A glutamine on one helix of the target, an SprT-like domain-containing protein from Endozoicomonadaceae, offers a hydrogen-bonding side chain right beside greasy leucines. The binder that meets this mixed surface is a 116-residue nanobody. All structures and binding effects described here come from computational prediction, not laboratory measurement.

Target sequence: MSSDLHQIQQRVIELYALAEQLLQRSFRKPYLRLDLKGETAGQAWIEKRQLRFNPVLLKENREHFLKQTVAHEVAHLLAYDIHGSRIRAHGREWQSIMTDVFQLPADRCHSYDTHRSGRRQWLYQCRCEGKTIALGTTRHNRYHKGTVYLCTTCKAPLKYYGRVQADSEET

Starting nanobody: QVQLVESGGGLVQPRGSLRLSCAASGFTGGPYATSWYRQAPGKEREMVSTISSNGRITNYSDSVKGRFTISRDNAKNTVYLHMNSLKPEDTAVYYCNAFFFGGTPWGQGTQVTVSS

Numbering runs sequentially along each chain, without an antibody scheme. The glutamine is target Q21, and the leucines are L18 and L22. Nearby lie the target's charged R11, E14, K67 and D100, and the loop residues Q24 and Q103. Edits always refer to the binder, and each variant is compared with the baseline, the best design so far.

## Variant 1: positions 59 and 99

For N59S+F99L, predicted affinity is sharply down. In the baseline, CDR2 residue N59 hydrogen-bonds to the backbone of target Q21 and L22, while CDR3 residue F99 rests against target L18 and Q21. Both replacements are smaller and may fall short of these partners, but the variant has no reliable placement from which to judge either.

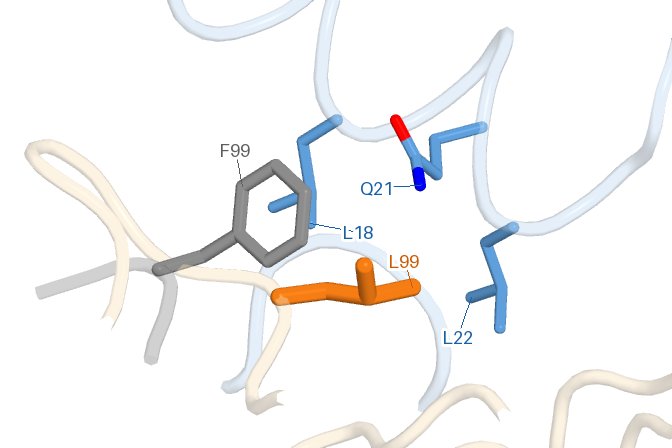
F99L near target L18, Q21 and L22, with the old side chain gray, the new one orange and target residues blue. Only one of the repeated predictions is pictured each time, with dashes for its possible hydrogen bonds; some don't hold up in repeat predictions, and the text doesn't count them.

## Variant 2: positions 99 and 102

With F99Y+G102A built into the binder, the target is predicted to find it a much looser partner. Tyrosine brings a hydroxyl toward target L18, and alanine restricts a CDR3 glycine whose backbone hydrogen-bonds to target E14. Either could be costly, and the docking is too uncertain to separate them.

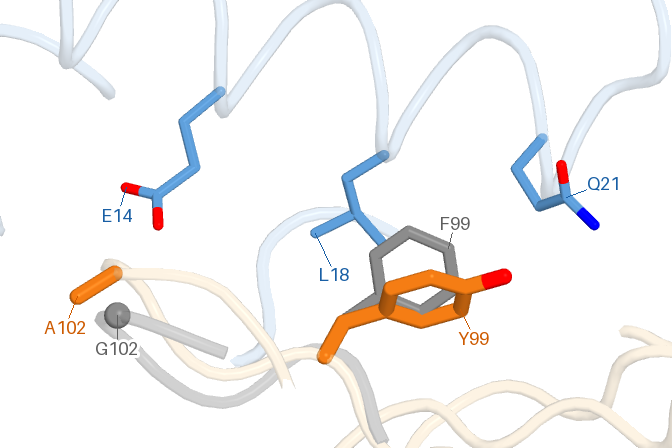
F99Y+G102A laid onto the baseline pose, near target E14, L18 and Q21.

## Variant 3: position 101

The F101A variant's predicted grip on the target is far looser than before. The binder's CDR3 phenylalanine lies against target R11, and trimming it to a methyl group leaves no dependable pose. This suggests that a broad ring beside the arginine helps seat the loop.

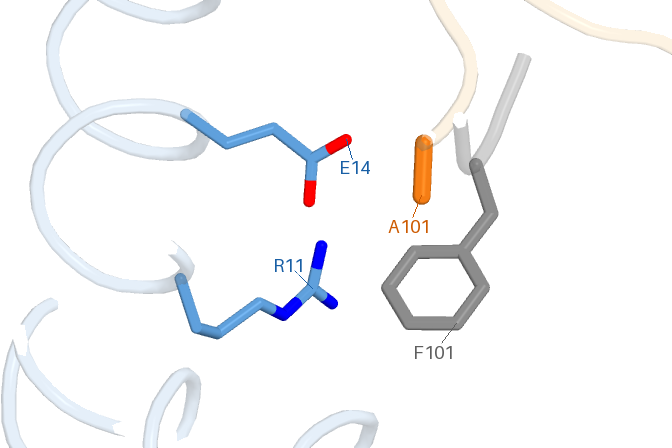
F101A laid onto the baseline pose, near target R11 and E14.

## Variant 4: positions 57 and 59

Computed affinity drops steeply with I57V+N59D. In CDR2, I57 contacts target L22 and D100, and valine offers less reach. Aspartate keeps the shape of binder N59 but cannot donate hydrogen bonds to backbone carbonyls. Both explanations are plausible, though the complex is not modelled firmly enough to choose.

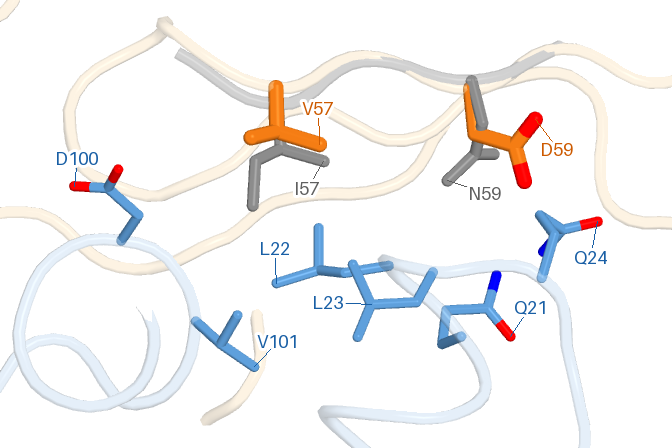
I57V+N59D laid onto the baseline pose, near target Q21, L22, Q24 and D100.

## Variant 5: position 33

A33L is expected to give the target a far looser partner. The backbone of this CDR1 alanine hydrogen-bonds to target Q103, so it already sits close to the surface. Leucine may crowd that approach, although no trustworthy pose emerges to show a clash.

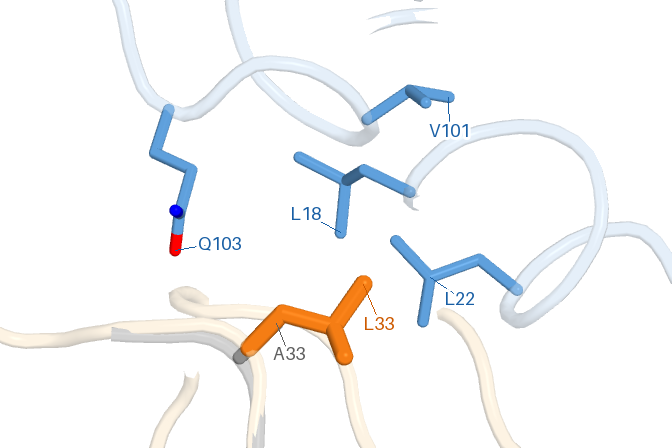
A33L laid onto the baseline pose, near target L18, L22, V101 and Q103.

## Variant 6: positions 53 and 59

The modelled grip of S53Q+N59H is much looser than the baseline's. Glutamine lengthens a CDR2 serine that sits against target Q103, and histidine puts a ring where binder N59 bonds to the target backbone. The binder's placement becomes uncertain. Every replacement of N59 so far has come with another edit, so its own share remains unknown.

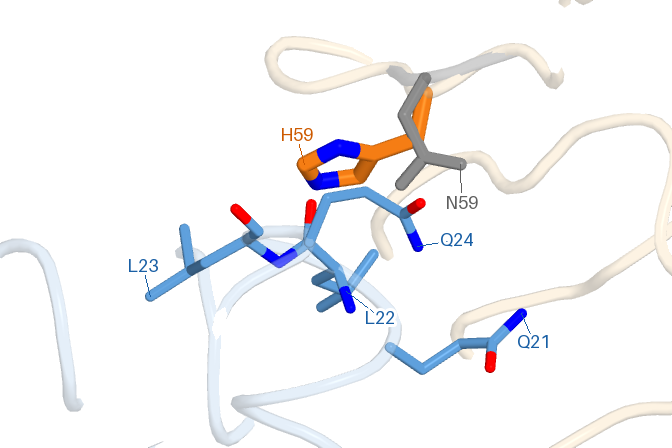
N59H laid onto the baseline pose, near target Q21, L22, L23 and Q24.

## Variant 7: position 52

S52A sends predicted affinity sharply down, and no convincing complex is found. Binder S52 lies against target L22, a contact that alanine ought to suit, so the contacts do not explain the loss. The hydroxyl may help hold CDR2 in shape.

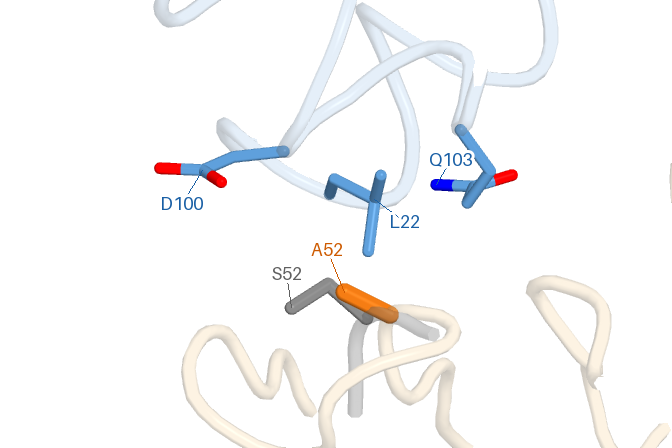
S52A near target L22, D100 and Q103.

## Variant 8: position 29

If G29D is introduced, the target is predicted to find the binder a tighter partner. The CDR1 glycine makes no lasting contact, whereas aspartate forms a salt bridge with target K67. Pairing a carboxylate with this previously unmatched positive charge probably accounts for the gain. G29D enters the baseline.

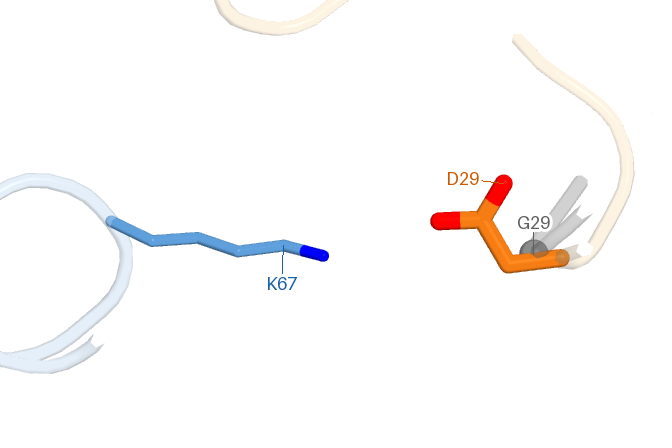
G29D beside target K67.

## Variant 9: positions 100 and 101

The F100V+F101Y variant has a tighter predicted grip than before. Binder position 100 only grazes target E14 with either side chain. At binder position 101, tyrosine keeps the ring's contacts with target R11 and K67 but gives up L66, and its more polar ring may suit these charged neighbours.

Elsewhere, binder A33, M47 and R56 gain contact with target L22, Q24 and D100, respectively, while binder T50 and N59 lose their hydrogen bonds to target Q21. Neither edit can be credited alone, and both are carried forward.

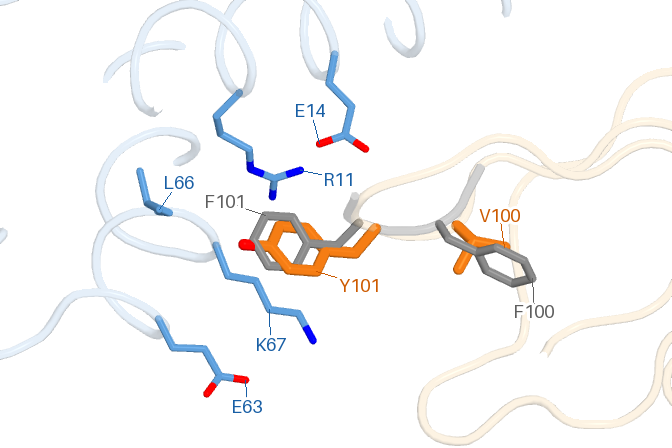
F100V+F101Y near target R11, E14, L66 and K67.

## Variant 10: position 35

For S35D, computed affinity is far down. The CDR1 serine hydrogen-bonds to target Q21, and the aspartate variant cannot be placed with any certainty. A larger, charged group is probably hard to accommodate here, since shielding a carboxylate from water is costly without a countercharge.

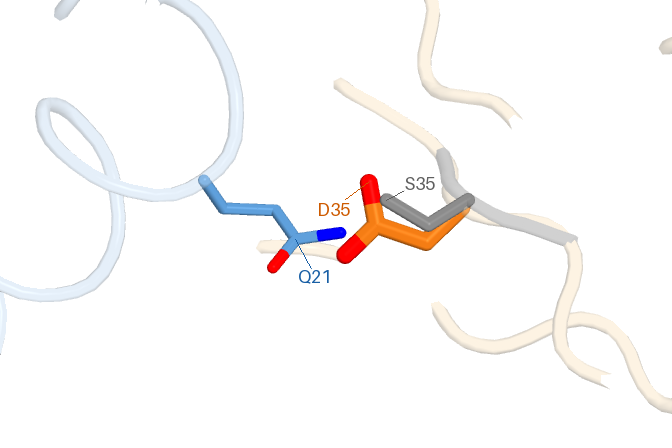
S35D laid onto the baseline pose, near target Q21.

## Variant 11: positions 33 and 101

With A33F+Y101Q, the target is expected to find the binder a much looser partner. Alanine touches target L22 and bonds to Q103 through its backbone. Phenylalanine loses that bond and spreads over target L22, L23, D100 and V101 as the binder shifts. Glutamine, meanwhile, keeps neither of the tyrosine's contacts with target R11 and K67.

New contacts form around target D100 and Q103, but binder S35 and framework Y37 lose their hydrogen bonds to target Q21. Added hydrophobic contact apparently cannot repay the lost anchors, though either edit could be responsible.

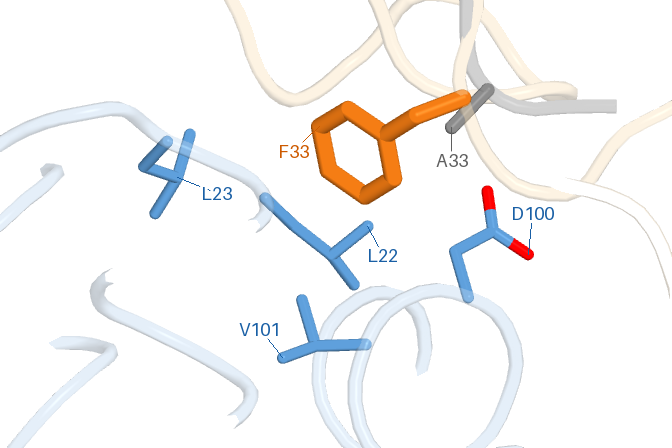
A33F near target L22, L23, D100 and V101, with the old binder laid onto the new pose.

## Variant 12: position 53

The S53G variant's modelled grip is tighter than before. Serine presses against target Q103, whereas glycine only brushes it, and binder I57 gains contact with target V101. Removing the side chain may let CDR2 settle more comfortably against the helix. S53G joins the baseline.

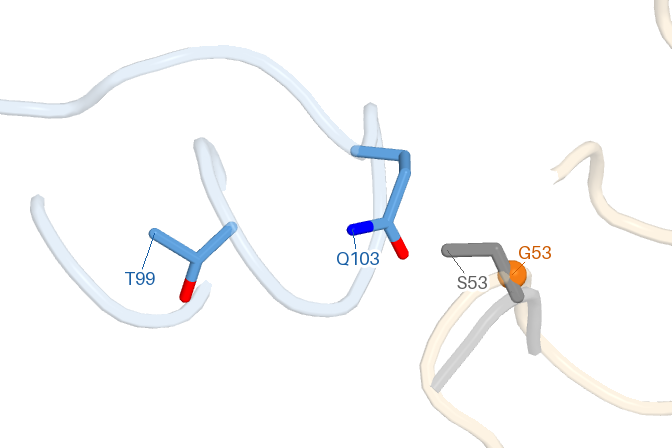
S53G near target T99 and Q103.

## Variant 13: positions 99 and 100

Predicted affinity falls steeply with F99L+V100H. Binder F99 spans target A17, L18 and Q21, of which leucine retains only Q21, and histidine loses the valine's faint contact with target E14. Binder D29 and Y101 both let go of target K67, and binder G102 loses its backbone bond to target E14.

A new backbone bond from binder P31 to target Q103 does not compensate. Leucine at 99 has now appeared in two poor variants, which hints at inadequate reach, but never on its own.

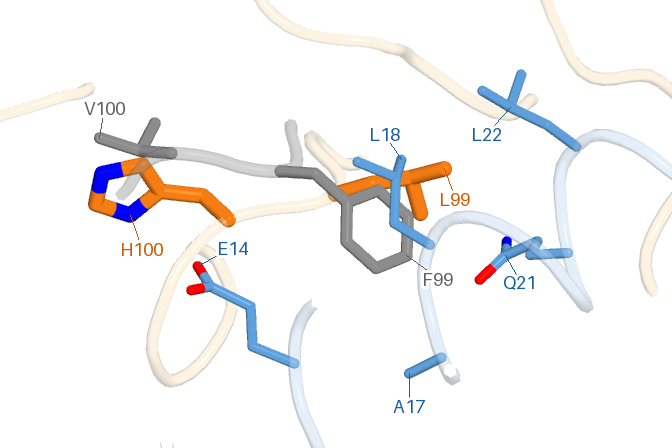
F99L+V100H near target E14, A17, L18, Q21 and L22.

## Variant 14: positions 31 and 53

P31Q+G53N is predicted to make the binder a looser partner for the target. CDR1 position 31 skims target Q103 both before and after. Asparagine at 53 restores fuller contact with that glutamine, while binder I57 loses target V101. This reverses the pattern seen with S53G and supports leaving the space open, although losing the proline may also matter.

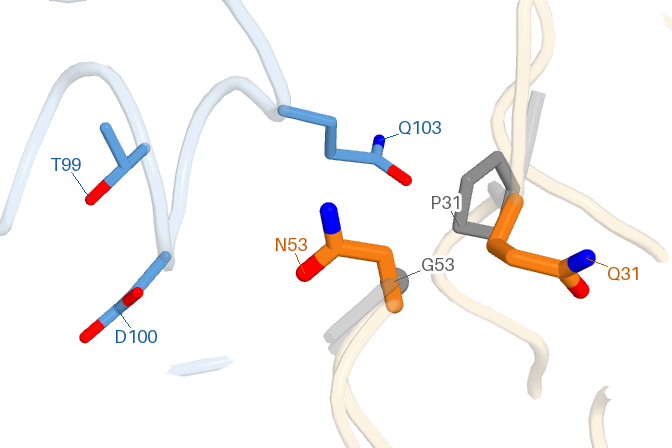
P31Q+G53N near target T99, D100 and Q103.

## Variant 15: positions 32 and 99

The Y32S+F99M variant's computed grip is tighter than before. The CDR1 tyrosine has no persistent target contact, but serine nestles against target L18 and Q103 and hydrogen-bonds to the backbone of target F102. Methionine, long and flexible, covers target A17, L18 and Q21 just as phenylalanine does.

Binder T50 and N59 regain their hydrogen bonds to target Q21, and binder N54 meets target Q103. In exchange, binder M47, T50 and I57 lose contact with target Q24, L22 and L23, respectively. The small serine may permit a closer fit, but the gain belongs to the pair, and both edits are kept.

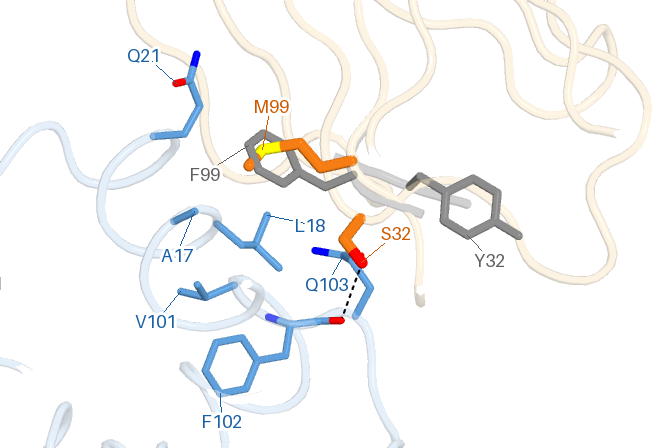
Y32S+F99M near target A17, L18, Q21, F102 and Q103.

## Variant 16: position 33

For A33M, predicted affinity is down. Methionine extends the alanine's contact with target L22 to L18 and Q21, but binder S32 loses target L18, binder M99 loses target Q21, and binder N54 loses target Q103. Despite added contacts from binder T50 and Y101, the longer chain seems to displace useful neighbours. As with leucine and phenylalanine, the likely difficulty is bulk.

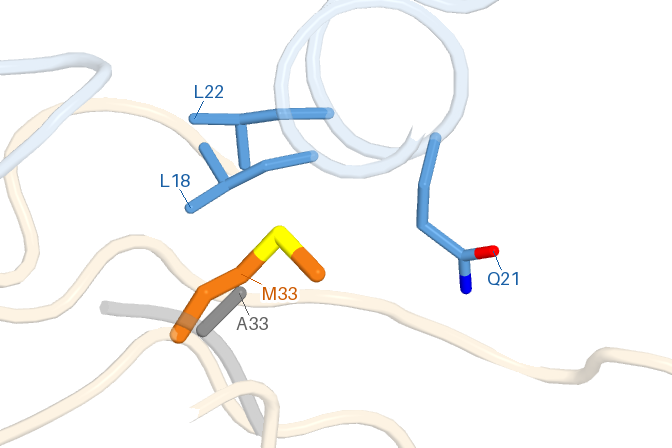
A33M near target L18, Q21 and L22.

## Variant 17: positions 29 and 32

With D29G+S32Y, the target is expected to find the binder a looser partner. Both edits restore starting residues, removing the salt bridge to target K67 and the serine's contacts with target L18, F102 and Q103. Binder T50 and N59 again lose their bonds to target Q21, while binder M47, T50 and I57 recover their earlier contacts. Since binder M99 remains, that rearrangement plausibly follows position 32, but the cost cannot be divided between the reversions.

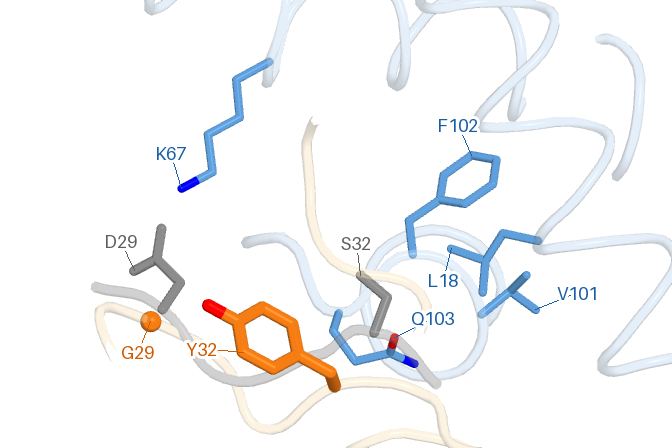
D29G+S32Y near target L18, K67, F102 and Q103.

## What the target asks of a binder

The best design is variant 15, which carries G29D+Y32S+S53G+F99M+F100V+F101Y. It is predicted to bind far better than the start, with a confidently modelled interface.

Final nanobody: QVQLVESGGGLVQPRGSLRLSCAASGFTDGPSATSWYRQAPGKEREMVSTISGNGRITNYSDSVKGRFTISRDNAKNTVYLHMNSLKPEDTAVYYCNAMVYGGTPWGQGTQVTVSS

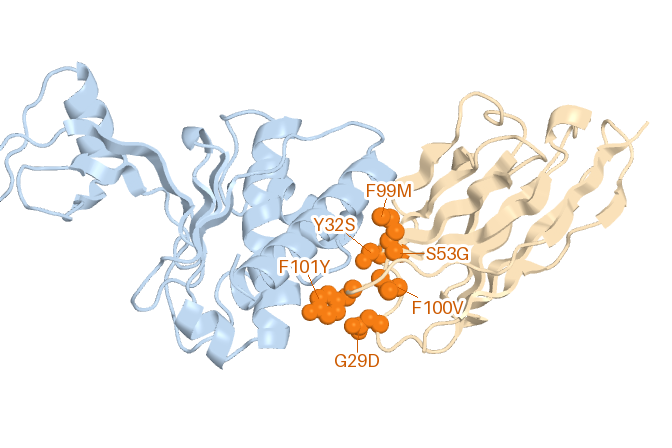
The final complex, with the target pale blue, the binder pale orange and side chains that differ from the start as orange spheres.

At the centre, the predictions favor neutral hydrogen-bonding partners for target Q21, supplied by binder S35, Y37 and T50, with N59 bonding to the adjacent backbone. The surface around target L18 and L22 suits a long hydrophobic side chain at binder position 99, methionine or phenylalanine, together with I57 and the small S32, A33 and S52. Near target Q103, glycine is preferred at binder position 53.

Around the rim, the predictions favor matched charges and an aromatic ring. Binder D29 pairs with target K67, binder R56 and N54 engage target D100, and binder Y101 lies against target R11 and K67. The backbones of binder G102 and G103 bond to target E14.

The clearest binder changes to avoid are bulk at 33, a carboxylate at 35, loss of the hydroxyl at 52 and loss of the ring at 101. Replacing N59 or placing leucine at 99 also looks unfavorable, though only paired edits support this. In these models, a larger side chain is a poor trade when its new contacts unseat those of its neighbours.